# Side-chain changes in a nanobody designed against a PIN domain protein

The starting design was a 117-residue nanobody (VHH) modelled against a PIN domain-containing protein. All structures, and every gain, loss or retention of binding, were computed rather than measured.

Target sequence: MAAYTTDAVSLLVYLVDALPQEADQVFAEAEAGETVIKTPSTAIAEVLYSVSRDKDIRGISLTGTPEDARQALVGNGPISVAPVGNAELAEYAQLLDEFSIHDGLIVASHRAQETDAILTTDGVISNAGYKTIWE

Starting nanobody: EVQLVESGGGLVQTGGSLRLSCTASGSIFNINRGGWYRQVPGTQYELVAGIVGEYLTVYEDSVKGRFTISRDNAKNTLYLQMNSLKPEDTGMYYCAGFNLETARYSWGQGTQVTVSS

Predicted complex (target, then binder):
Amino acid sequence: MAAYTTDAVSLLVYLVDALPQEADQVFAEAEAGETVIKTPSTAIAEVLYSVSRDKDIRGISLTGTPEDARQALVGNGPISVAPVGNAELAEYAQLLDEFSIHDGLIVASHRAQETDAILTTDGVISNAGYKTIWE
Amino acid sequence: EVQLVESGGGLVQTGGSLRLSCTASGSIFNINRGGWYRQVPGTQYELVAGIVGEYLTVYEDSVKGRFTISRDNAKNTLYLQMNSLKPEDTGMYYCAGFNLETARYSWGQGTQVTVSS
């Protein structure tokens, strides 16, 4: 079963139904139980914070609570929460010269969880040589 | 195979209300994604309102505060309550929902909403 790492932006774009075609296909497969999407708990926290601030994403307003978003993504949704534990921090420690905190934790999760690709818009991650999916 | 049937469109005056319904055969509105899209004459399709998970709703900025999406899981039906309608809301409205068998959205045939001045 294929496994993917996602970042906070991918989740926000998913929630407002604005994913591009290839990324949308991966989320649809995860909703059907055909793939696994693993998201580090830190990225989930960022999404919940963004929902709490009532920010518009791509001209679309989200209405609901952070708990509603947690249920939509994790509780009853397609996302498996990946830990940010000792293994992930060990990977993260190797990445600090290349990446910001947020990108570094995404790549660290990808490496520690051994996922097949990263769903991200982030050119920094793809330019560093990691397999990414967005289009 | 899942089929979506929209209803509730029609002609209404500015300031009026309509309630659109979308009934699906099967489990198309399984929690994660269902919604309403519209094509206004001379434009591309745009998301009007969506529901993600049990309670999270999303609205395109131009309809926020006027339109309300809801669903009734027992009836496998998605609703769009449209209040304070404007001529700019005129268009073909489509229901779409996630199809568990294909892992893709299924689309209805559309229902016409016309708002006169």

Residues are numbered sequentially along each chain, not by an antibody scheme. The nanobody's CDR2 lay against the target's Leu15, Val16, Ile60 and Leu62, and paired backbone to backbone with the target at Ser61 and Thr63. In CDR1, Arg33 formed salt bridges with target Asp17, Asp24 and Glu31, while Phe98 of CDR3 rested on target Ala28 and Glu31. Each mutant was compared with its parent, the best design at that point.

## Leu56→Phe

Leu56 in CDR2 sat among target Leu15, Leu62, Gly64, Asp68 and Ala69. The mutant was predicted to bind much more tightly and became the parent. Phenylalanine kept those neighbours and reached target Val51, probably filling a largely hydrophobic pocket more completely. Nearby, the nanobody's Val52 gained contact with target Tyr14 and Ala72.

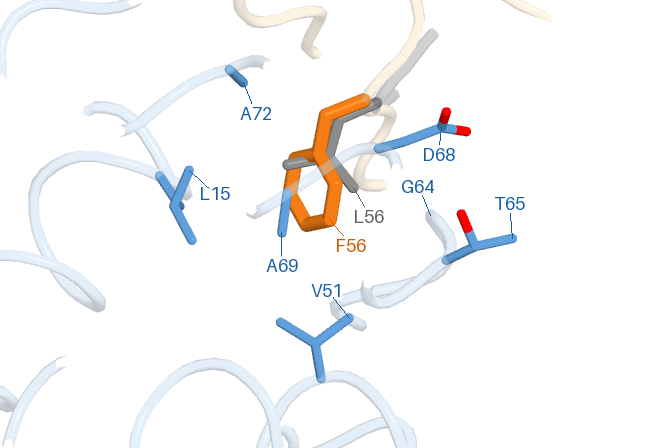
Leu56→Phe near target Leu15, Val51 and Ala69, with the old side chain gray, the new one orange and target residues blue. Throughout, dashed lines are the polar contacts of just the one model drawn; the discussion ignores those that don't recur across predictions.

## Val58→Tyr

Val58, also in CDR2, touched target Ile60 and Leu62. With tyrosine, the modelled interaction became far weaker, so valine stayed. The ring reached target Leu15 and Val16 but left Leu62, and the nanobody's Glu60 lost contact with target Ile60. The site probably had too little room for so large a side chain.

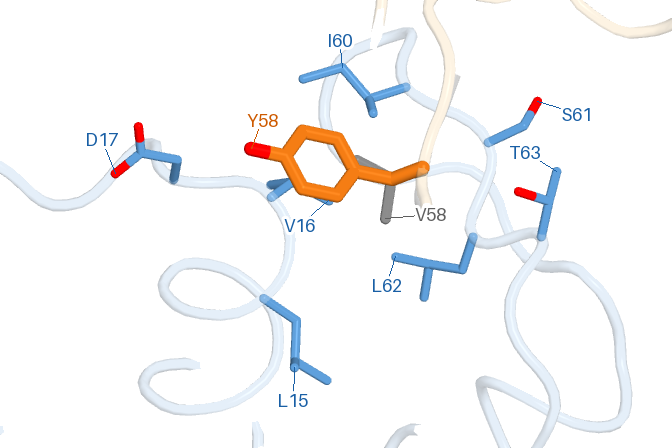
Val58→Tyr beside target Leu15, Val16, Ile60 and Leu62.

## Asn32→Phe + Arg33→Tyr

In CDR1, Asn32 hydrogen-bonded to target Glu31, while Arg33 lay against target Tyr14 and formed salt bridges with Asp24 and Glu31. Predicted binding fell sharply, and the pair was discarded. The mutant could not be placed reliably, so its contacts were unknown. Removing a positive charge from an acidic patch was a plausible cause, although the two changes could not be separated.

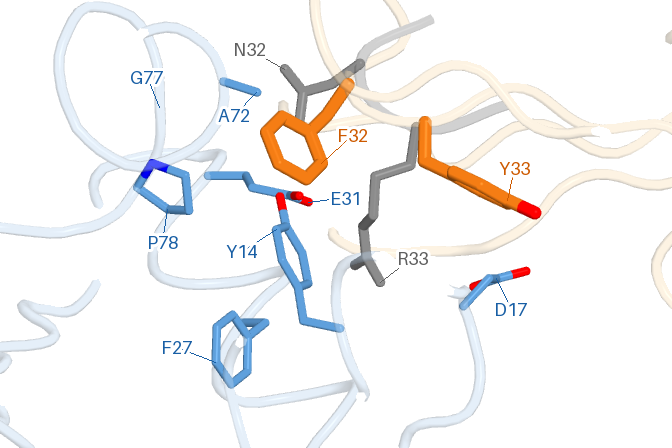
Asn32→Phe + Arg33→Tyr laid onto the parent's pose, near target Tyr14, Asp17 and Glu31.

## Asn32→His + Tyr105→Arg

Asn32 again started with its hydrogen bond to target Glu31, and Tyr105 in CDR3 had one to target Asp17. This mutant was predicted to bind more tightly, and both changes were kept. His32 hydrogen-bonded to target Tyr14 and the Ala72 backbone, and lay against Glu31 and Pro78. Arg105 formed salt bridges with target Asp17 and Asp24. Broader contact, better charge pairing or both could have produced the gain.

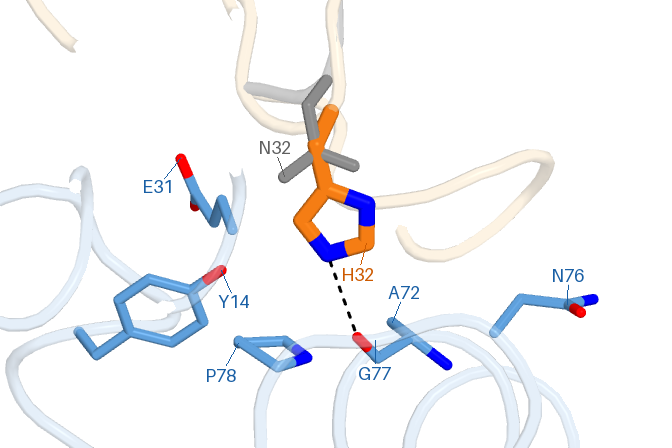
Asn32→His among target Tyr14, Glu31, Ala72 and Pro78.

## Gly53→Ser + Val58→Thr

Gly53 in CDR2 only grazed target Ala72, and Val58 rested on target Val16, Ile60 and Leu62. The modelled interaction weakened, and neither change was retained. Ser53 gained a hydrogen bond to target Asn76, but Thr58 no longer touched Val16. The nanobody's His32 and Val52 also lost packing against target Ala72 and Leu15, respectively. A hydroxyl may have suited the hydrophobic site at 58 poorly, or serine may have displaced its neighbours.

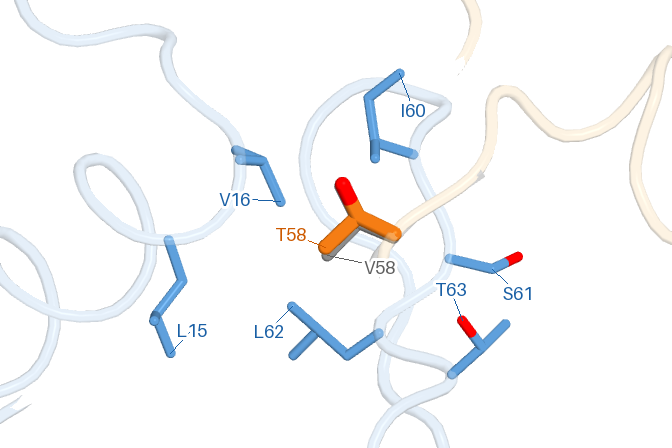
Val58→Thr next to target Val16, Ile60 and Leu62.

## Ile31→Phe

Ile31 in CDR1 had no lasting contact with the target. Predicted binding was essentially unchanged, and the parent was kept. Phenylalanine made no lasting contact either, suggesting that this position lay outside the interface.

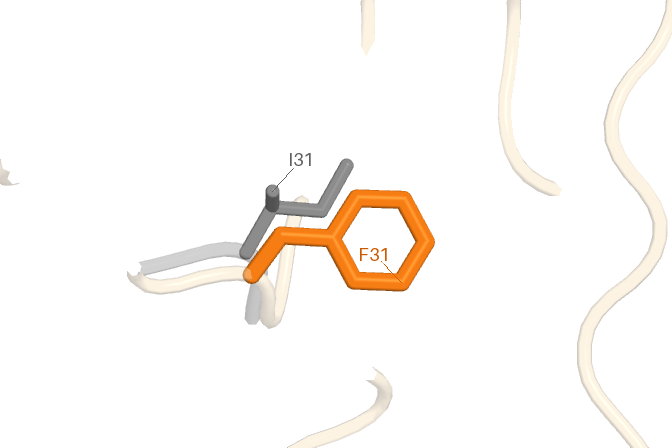
Ile31→Phe, with no target residue close enough to be drawn.

## Arg33→Gly

Arg33 lay against target Tyr14 and paired with the carboxylates of Asp17, Asp24 and Glu31. The glycine mutant was predicted to bind more weakly and was set aside. Those contacts all vanished, and the neighbouring His32 lost its hold on target Ala72. Lost charge pairing, perhaps together with a looser loop, was the likely cause.

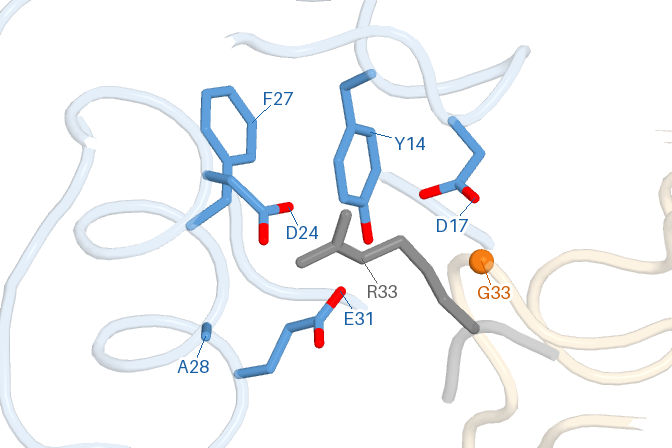
Arg33→Gly facing target Tyr14, Asp17, Asp24 and Glu31.

## Arg33→Ile

The same arginine, with its salt bridges and its contact with target Tyr14, was replaced by a branched hydrophobic residue. The modelled interaction was weaker, so arginine remained. Ile33 touched target Tyr14 and Asp17 but could form no salt bridges. Together with the glycine result, this suggested that packing could not substitute for positive charge here.

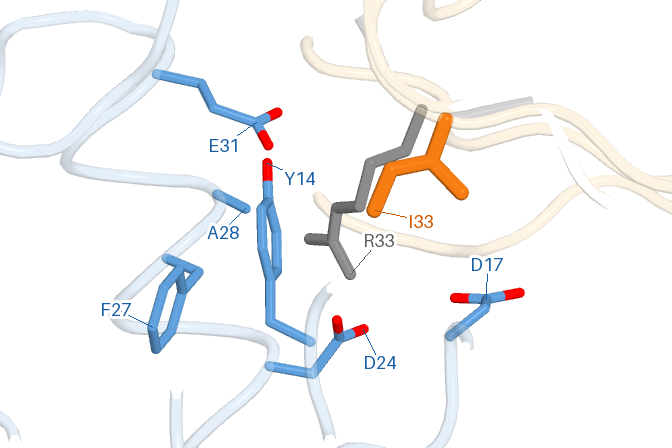
Arg33→Ile near target Tyr14, Asp17, Asp24 and Glu31.

## Phe98→Ile + Leu100→Lys

In CDR3, Phe98 rested on target Ala28 and Leu100 on target Glu31. Tighter binding was predicted, and this mutant became the parent. Ile98 still touched Ala28, whereas Lys100 merely brushed target Glu31 and Ala32. The contacts did not explain the gain. Lysine may have complemented the acidic surface at a distance, but neither change was tested alone.

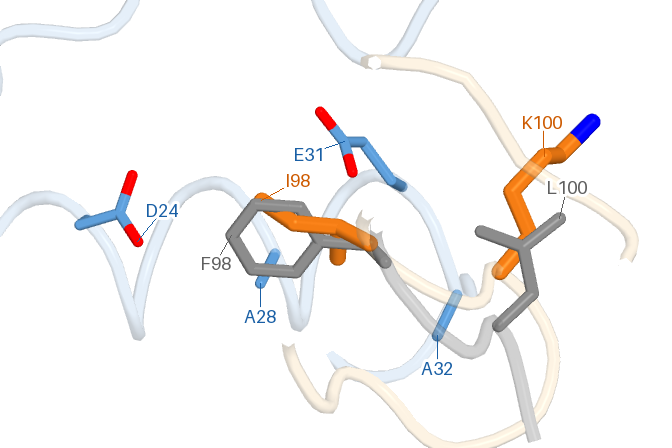
Phe98→Ile + Leu100→Lys beside target Ala28, Glu31 and Ala32.

## Arg33→Asn + Lys100→Arg

Arg33 was salt-bridged to target Asp17, Asp24 and Glu31, while Lys100 lightly touched target Glu31 and Ala32. The mutant was predicted to bind more weakly and was not carried forward. Asn33 hydrogen-bonded to target Tyr14, and Arg100 to the backbone of target Asn76. These bonds apparently did not make up for the lost salt bridges, in line with the other replacements of Arg33, although Arg100 may have contributed to the decline.

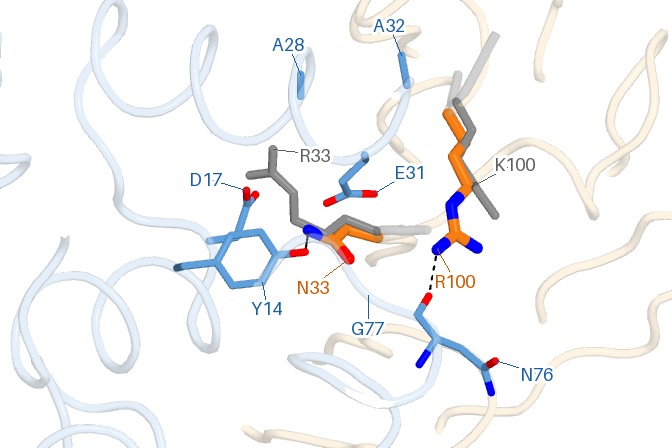
Arg33→Asn + Lys100→Arg with target Tyr14, Asp17, Glu31 and Asn76.

## Tyr59→Asp

Tyr59 in CDR2 made a backbone hydrogen bond with target Ser61 and lay against Thr63. The modelled interaction held about steady, and tyrosine was retained. Aspartate preserved both contacts and added a hydrogen bond to target Thr63. The position probably contributed mainly through its backbone.

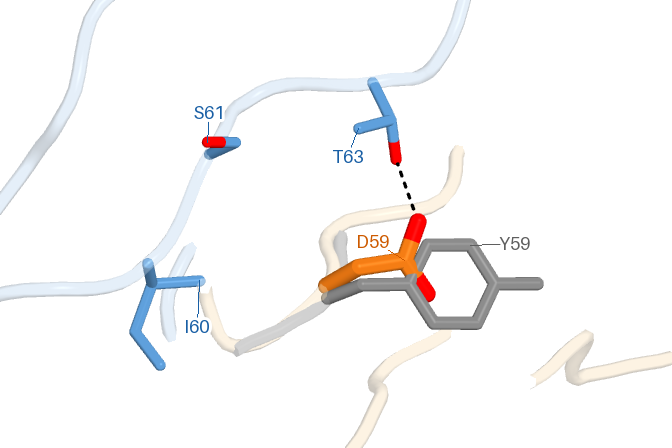
Tyr59→Asp alongside target Ile60, Ser61 and Thr63.

## Phe56→Arg + Val58→Trp

Phe56 occupied the pocket lined by target Leu15, Val51, Leu62 and Ala69, and Val58 touched target Val16, Ile60 and Leu62. Far weaker binding was predicted, and the mutant was dropped. No dependable binding arrangement emerged. A charge in the hydrophobic pocket, excess bulk at 58 or both may have disrupted the fit.

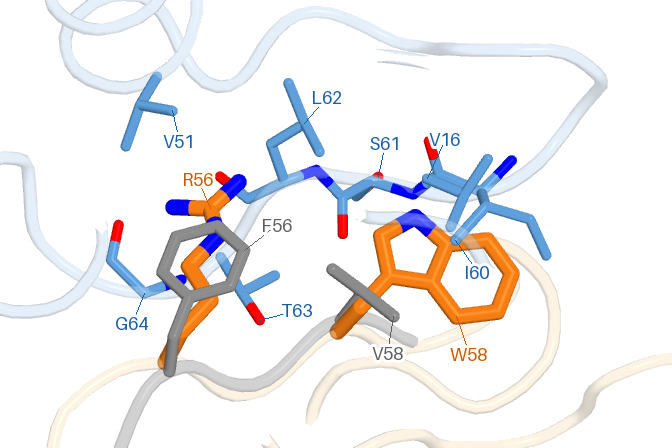
Phe56→Arg + Val58→Trp laid onto the parent's pose, near target Val16, Val51, Ile60 and Leu62.

## Phe56→Ser

Here only Phe56 was changed, in its pocket between target Leu15, Val51, Leu62 and Ala69. The modelled interaction became much weaker, so phenylalanine stayed. Ser56 had only a faint contact with target Thr63. The interface also shifted: the nanobody's Tyr55 reached target Leu15, while its framework Leu47 left Val16 and Ile60. The drop fitted the view that a large hydrophobic residue at 56 anchored the complex.

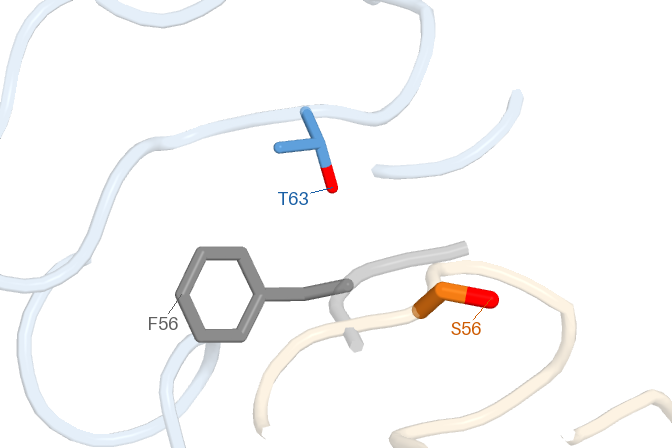
Phe56→Ser near target Thr63, with the parent laid onto the mutant's pose.

## Val58→Phe + Lys100→Met

Val58 contacted target Val16, Ile60 and Leu62, and Lys100 skimmed target Glu31 and Ala32. Predicted binding weakened, leaving the parent in place. Phe58 additionally reached target Leu15 and Asp17, but the nanobody's Leu47 and Glu60 lost contact with target Val16 and Ile60, respectively. Met100 remained peripheral. Crowding at 58 was plausible, as with tyrosine, though losing lysine's charge could also have mattered.

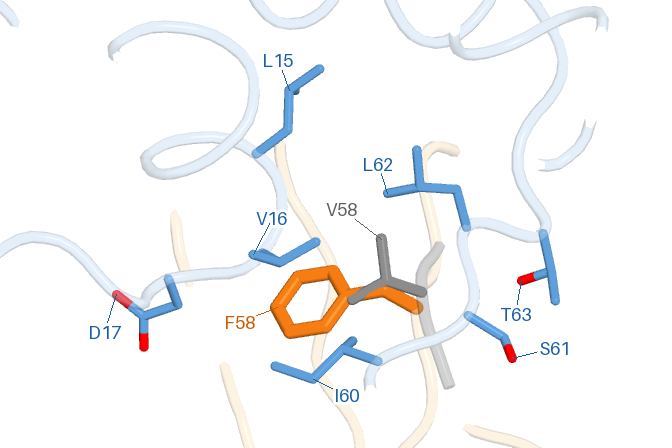
Val58→Phe among target Leu15, Val16, Asp17, Ile60 and Leu62.

## Ile98→Tyr + Glu101→Asp

In CDR3, Ile98 rested on target Ala28, and Glu101 scarcely reached target Glu34. The mutant was predicted to bind about as well as the parent and was not adopted. Tyr98 kept the Ala28 contact and hydrogen-bonded to target Asp24, while Asp101 made no persistent contact. The added bond may have been offset by the cost of shedding water from its polar groups.

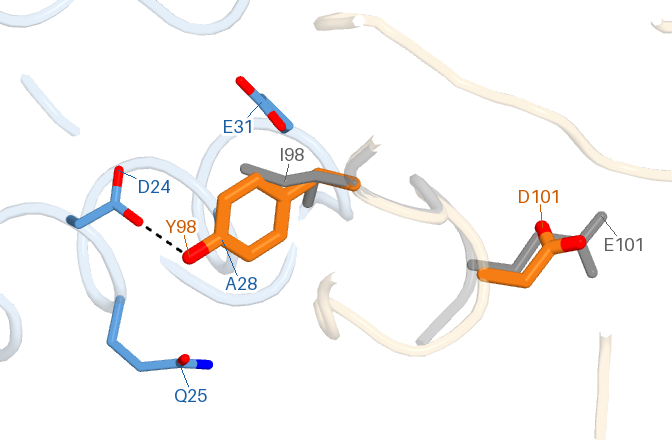
Ile98→Tyr + Glu101→Asp near target Asp24, Ala28 and Glu31.

## The final design and what the target favored

The best design carried Asn32→His + Leu56→Phe + Phe98→Ile + Leu100→Lys + Tyr105→Arg. It was predicted to bind much more tightly than the starting nanobody, with a confidently modelled interface.

Final nanobody: EVQLVESGGGLVQTGGSLRLSCTASGSIFNIHRGGWYRQVPGTQYELVAGIVGEYFTVYEDSVKGRFTISRDNAKNTLYLQMNSLKPEDTGMYYCAGINKETARRSWGQGTQVTVSS

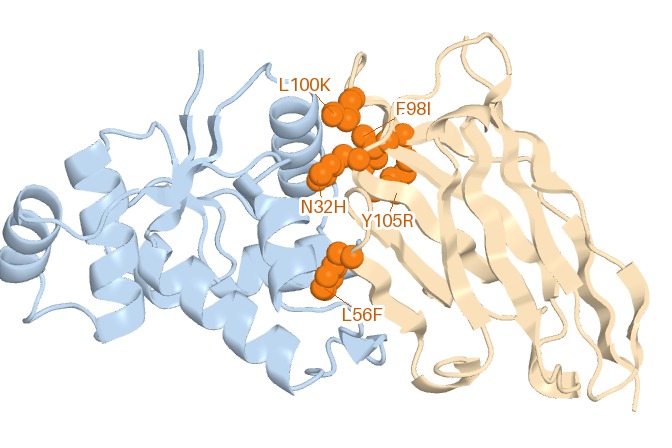
The final complex, with the target pale blue, the nanobody pale orange and side chains that differ from the start as orange spheres.

The predictions favored a hydrophobic anchor in CDR2: phenylalanine at nanobody position 56, in the pocket around target Leu15, Val51 and Leu62, with a compact valine at 58. Beside these, nanobody residues 57, 59 and 61 paired with the target's backbone, and the side chain at 59 appeared to matter little.

The acidic patch of target Asp17, Asp24 and Glu31 favored positive charge, most clearly the nanobody's Arg33. Arg105 with His32, and Lys100 with Ile98, were supported only as pairs. The predictions argued against a small polar residue at 56, aromatic bulk at 58 and uncharged replacements at 33, even where these made new contacts.